Researcher: The target is a hemerythrin domain-containing protein from an unclassified Streptomyces, possibly just one domain of it. The site is a largely hydrophobic surface of helices and connecting loops, and the binder is a nanobody.

Target sequence: MAHTMFQREFGLMPALVRGVDPGDQERRRTVAEHIEIVTAPFLKHLHAGDTYLMPKLLQRARPQQHEMIRTAAGHLTQMETVTSDLLAVLGEWRLNGTSGHRLADFLDDLVARVKVHADLMEEHLIPLFDEHITTTEWVEMIGTEAAGMPTRIMPVSFGMMMYEADPALIDGMFAGMPADVRLVLKEVASKAFAAHSTTVHGTAAPPRARAGDQGARRAE

Starting nanobody: QVQLVESGGGLVQPGGSLRLSCAASGFTHVIITMGWYRQAPGKQRELVARFIPFIFKDYADSVKGRFTISGDNAKNTVYLQMNSLKPEDTAVYYCNAEVVSREDTEDVYDYWGQGTQVTVSS

How do they meet?

Modeller: Every structure and outcome here is computed rather than measured. Numbering runs sequentially along each chain, not by an antibody scheme. The binder's CDR1 loop touches target Thr151, Val184 and Val188, and CDR2 lies against target residues including Ala147, Met154 and Met177. In CDR3, Glu98 hydrogen-bonds to target Thr151, and Arg102 forms a salt bridge with target Glu187.

Researcher: What does p.Ile32Trp do in CDR1?

Modeller: It scores above the starting design and becomes the current lead. Ile32 rests against target Thr151, whereas Trp32 reaches target Met154, Pro155, Phe158, Leu185 and Val188. The broad indole probably covers this hydrophobic patch well enough to outweigh hydrogen bonds lost elsewhere.

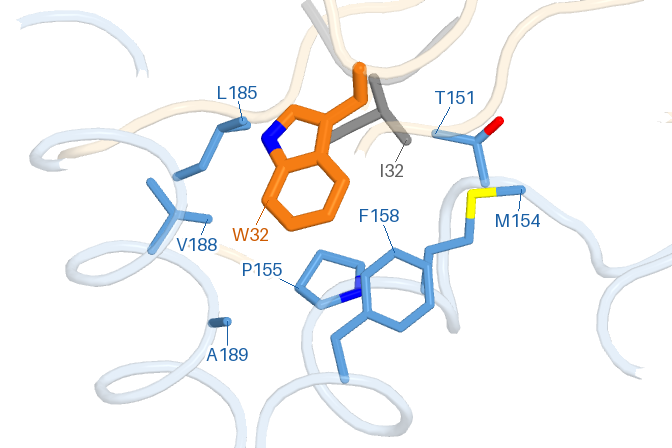
The p.Ile32Trp site, with the old side chain gray, the new one orange, and target residues including Met154, Phe158 and Leu185 blue. These views use one predicted model apiece and draw its polar contacts as dashes; a bond that most other predictions lack is treated as absent in the text.

Researcher: And p.Ile52Val + p.Pro53Leu, in CDR2?

Modeller: This mutant comes out ahead in the prediction, so both mutations carry forward. Binder residue 52 keeps target Met154 and trades Ala146 for Phe158. Pro53 touches only target Phe158, while Leu53 adds Phe174 and Leu185. Leucine's longer hydrophobic reach may help, but neither mutation can be credited alone.

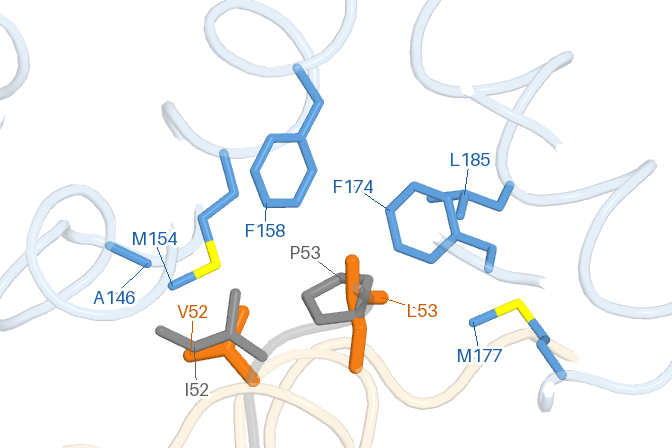
The p.Ile52Val + p.Pro53Leu sites, with target Met154, Phe158, Phe174 and Leu185.

Researcher: How does p.Asp58Ala + p.Val108Ala fare?

Modeller: It scores below the current lead and is dropped. In CDR2, Ala58 loses the aspartate's hydrogen bond to the target Gly148 backbone and only grazes Ala147. In CDR3, Ala108 keeps target Arg152 but lets go of Thr151. The shorter side chains plausibly give up too much packing, despite new hydrogen bonds elsewhere.

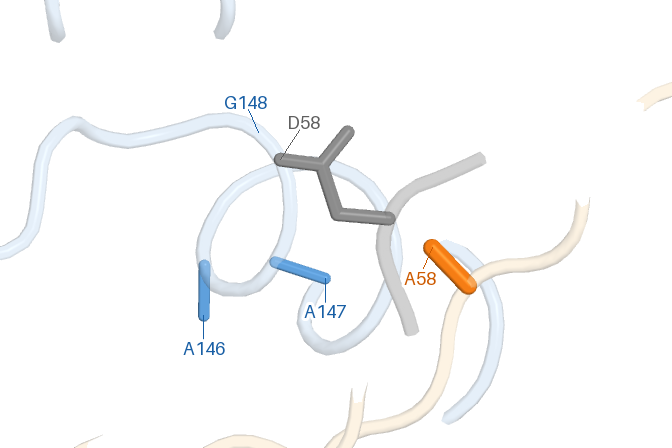
The p.Asp58Ala site, with target Ala146, Ala147 and Gly148.

Researcher: What about p.Phe56Trp + p.Asp58Leu?

Modeller: That CDR2 pair scores above the current lead and is carried forward. Phe56 contacts target Ile142, Gly143 and Phe158; Trp56 leaves Ile142 but adds Ala146, Met173, Phe174 and Met177. Leu58 stays against target Ala147 without the bond to Gly148, so that bond appears dispensable. Binder Thr33 and Arg50 also gain hydrogen bonds to target Thr151. Wider hydrophobic coverage is a likely explanation, though the two mutations' shares are unknown.

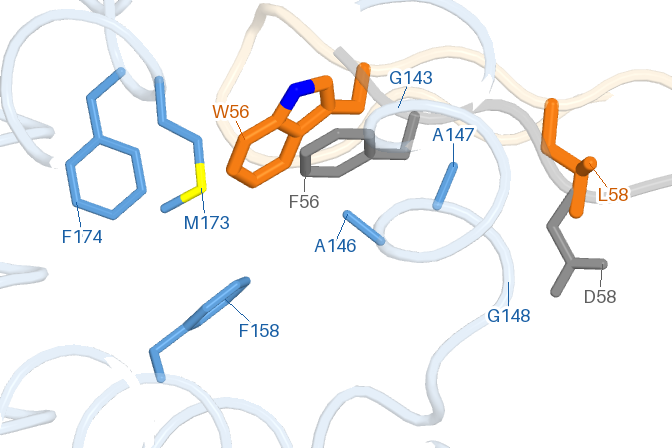
The p.Phe56Trp + p.Asp58Leu sites, with target Ala147, Phe158, Met173 and Phe174.

Researcher: What happens with p.Val100Trp in CDR3?

Modeller: It comes out behind in the prediction, and Val100 stays. The tryptophan retains target Pro155 and adds Val188, but binder Leu53 loses target Leu185. Extra bulk here may disturb neighbouring packing.

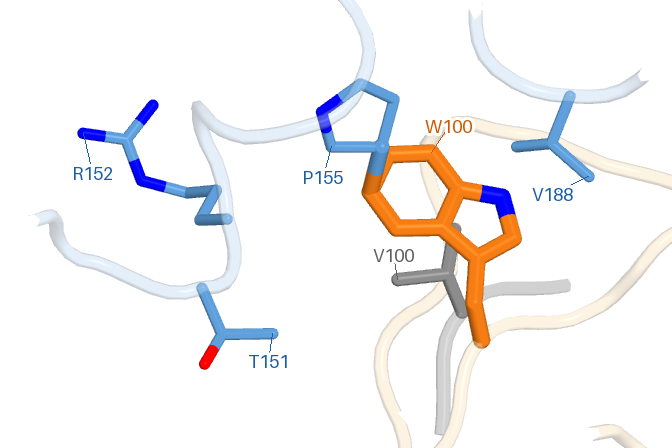
The p.Val100Trp site, with target Pro155 and Val188.

Researcher: And p.Leu53Tyr?

Modeller: The mutant scores below the current lead, which keeps its leucine. Tyr53 holds target Met177, Val181 and Leu185 and adds Phe158. However, binder Phe54 loses target Val181, and framework Asn73 loses its hydrogen bond to target Asp180. A rigid ring with a polar hydroxyl may fit this hydrophobic spot less comfortably.

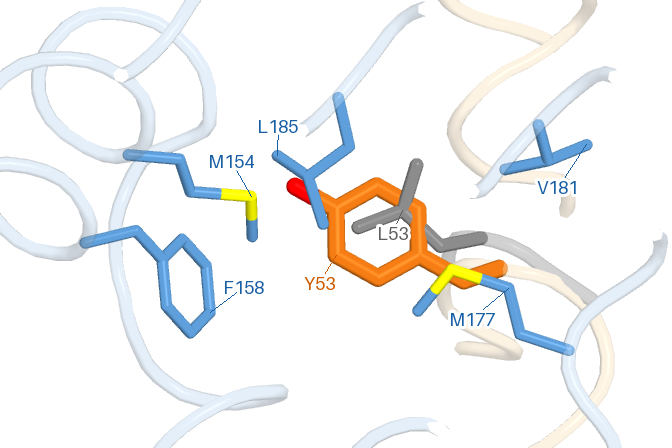
The p.Leu53Tyr site, with target Phe158, Met177, Val181 and Leu185.

Researcher: How does p.Arg50Ile + p.Thr105Glu compare?

Modeller: It scores far below the current lead and is discarded. In CDR2, Arg50 hydrogen-bonds to target Thr151 and the backbone of Ala147 and Met149, while Thr105 in CDR3 lies against target Val188 and Ala192. The mutant cannot be placed reliably, so its contacts are unknown. An isoleucine side chain cannot make those bonds, and glutamate brings charge to nonpolar neighbours; either or both could be responsible.

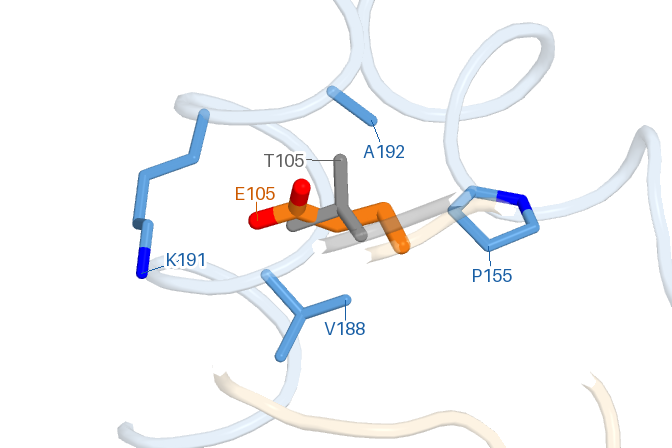
The p.Thr105Glu site, with target Val188, Lys191 and Ala192.

Researcher: What comes of p.Trp56Asn + p.Glu98Thr?

Modeller: In the prediction it comes out far behind, so neither mutation is kept. Of the tryptophan's target contacts, Asn56 retains only Gly143. Thr98 still touches target Thr151 but lacks the glutamate's hydrogen bond. Lost hydrophobic coverage and the missing bond could both matter.

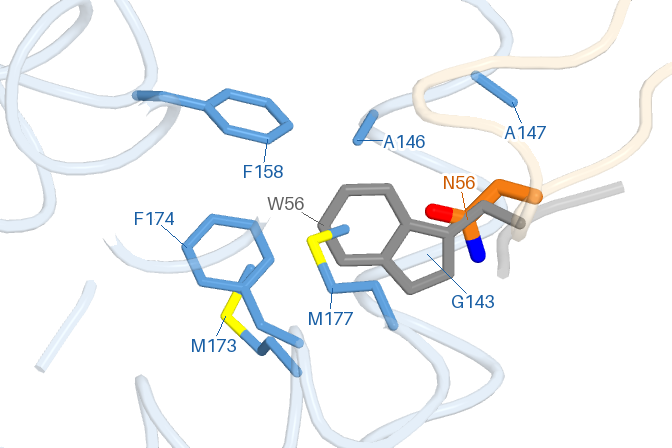
The p.Trp56Asn site, with target Gly143, Phe158, Met173, Phe174 and Met177.

Researcher: And p.Thr105Val?

Modeller: It scores about level with the current lead, and Thr105 remains. The similarly sized valine keeps target Val188 and Ala192 and adds Lys191, suggesting that neither the threonine hydroxyl nor the added contact matters much.

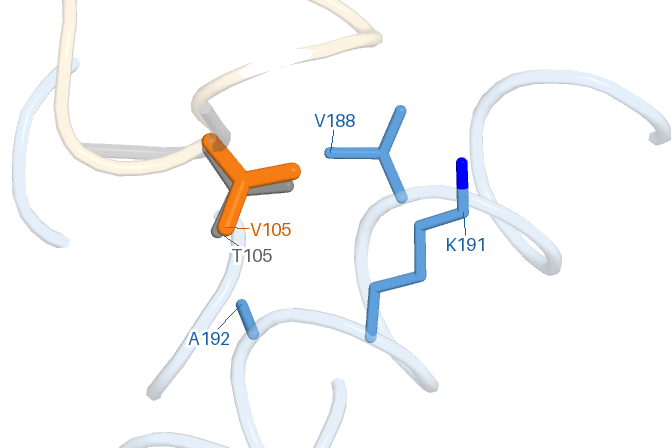
The p.Thr105Val site, with target Val188, Lys191 and Ala192.

Researcher: What does p.Glu98Gly do?

Modeller: This mutant scores far below the current lead and is set aside. Glu98 both packs against and hydrogen-bonds to target Thr151, which glycine scarcely reaches. Binder Val30 and Leu53 also lose target Val181. The glutamate may help position the whole binder, although glycine could also loosen CDR3.

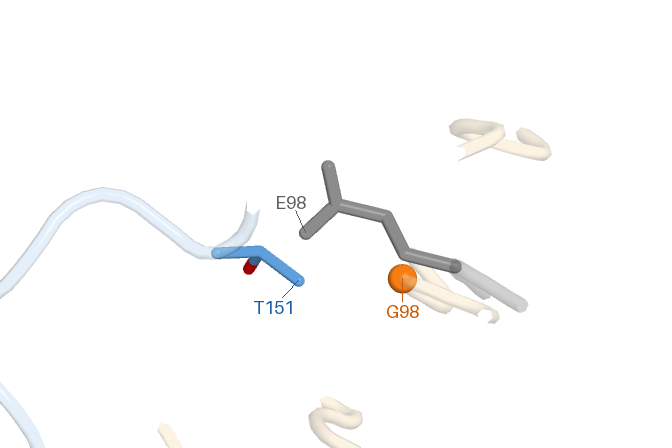
The p.Glu98Gly site, with target Thr151.

Researcher: How about p.Val52Pro?

Modeller: Proline comes out behind in the prediction, so Val52 stays. Both touch target Ala147 and Met154, so the local contacts don't explain the result. Proline's constrained backbone might shift CDR2, since binder Leu53 loses target Val181 and binder Phe54 loses target Pro178.

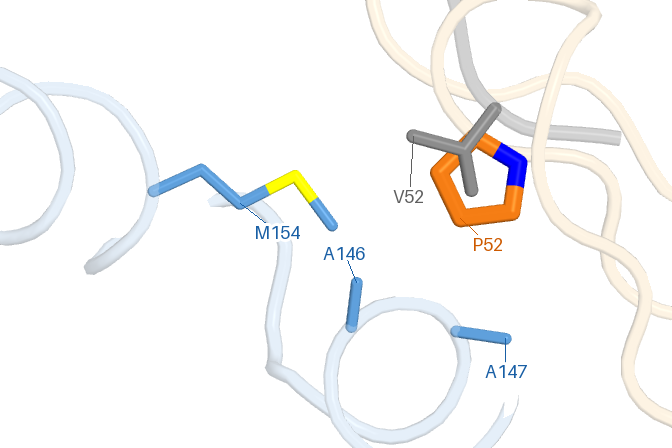
The p.Val52Pro site, with target Ala146, Ala147 and Met154.

Researcher: Where does p.His29Ser + p.Ile55Ala land?

Modeller: Roughly even with the current lead, which is unchanged. Position 29 in CDR1 has no consistent target contact with either side chain. In CDR2, Ala55 keeps target Met177 but gives up Phe174 and Gly176. Those contacts seem to contribute little, unless the mutations offset each other.

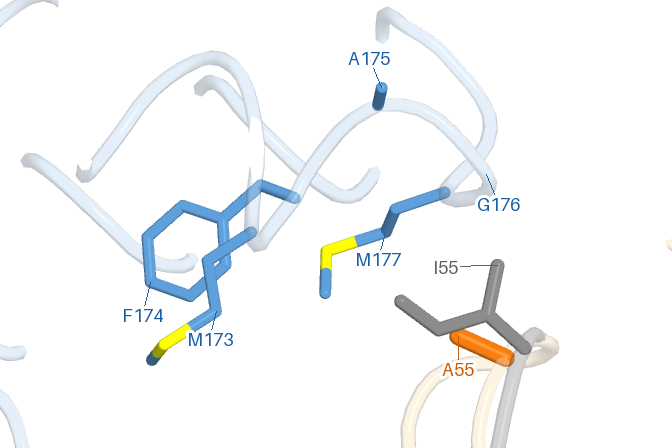
The p.Ile55Ala site, with target Phe174, Gly176 and Met177.

Researcher: And p.Trp32Val + p.Lys57Ile?

Modeller: The pair scores below the current lead and is not adopted. Trp32 lies against target Met154, Pro155, Leu185 and Val188, whereas Val32 makes no lasting contact. In CDR2, Lys57 only brushes target Ala147, and Ile57 brushes that and Gly143. Losing the indole is the likelier cause, given the earlier gain from tryptophan alone, but Ile57 may contribute.

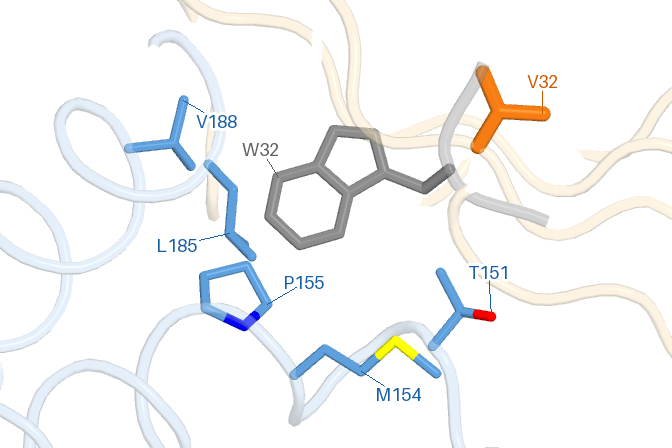
The p.Trp32Val site, with target Met154, Pro155, Leu185 and Val188.

Researcher: What about p.Val108Phe?

Modeller: The prediction is about a tie, so Val108 is retained. Both side chains contact target Thr151 and Arg152. There appears to be room for a ring, but no clear benefit.

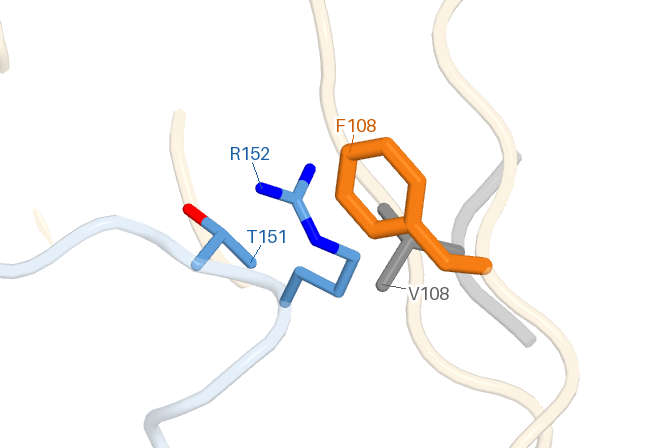
The p.Val108Phe site, with target Thr151 and Arg152.

Researcher: Which design is best overall?

Modeller: The one carrying p.Ile32Trp + p.Ile52Val + p.Pro53Leu + p.Phe56Trp + p.Asp58Leu. It scores far above the start, and its interface is predicted with confidence.

Final nanobody: QVQLVESGGGLVQPGGSLRLSCAASGFTHVIWTMGWYRQAPGKQRELVARFVLFIWKLYADSVKGRFTISGDNAKNTVYLQMNSLKPEDTAVYYCNAEVVSREDTEDVYDYWGQGTQVTVSS

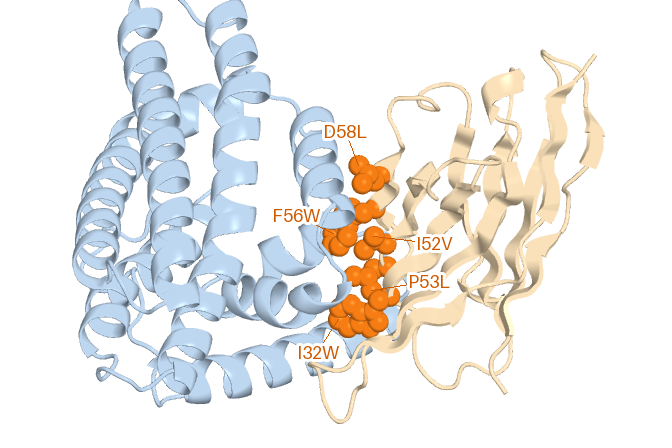
The final complex, with the target pale blue, the binder pale orange, and side chains that differ from the start as orange spheres.

Researcher: So what does this target want from a binder?

Modeller: The predictions favor broad hydrophobic coverage beside a polar anchor. Binder Trp32 covers the target patch around Met154, Pro155 and Leu185, and binder Trp56 covers the one around Phe158, Phe174 and Met177. Aliphatic Val52, Leu53 and Leu58 complete the binder's packing. Of these gains, only that of Trp32 is isolated.

On the polar side, they favor keeping binder Glu98 against target Thr151, and probably binder Arg50 against the nearby target backbone. The binder's Arg102 salt bridge persists, but its importance is untested. Binder positions 29, 55, 105 and 108 tolerate some substitution without a predicted gain.

In the binder, the predictions argue against shrinking either tryptophan or Glu98, and against proline at 52, tyrosine at 53 or tryptophan at 100. They also disfavor pairing alanines at 58 and 108, or Ile50 with Glu105. Larger side chains seem to help where they cover hydrophobic target surface and still suit the surrounding packing.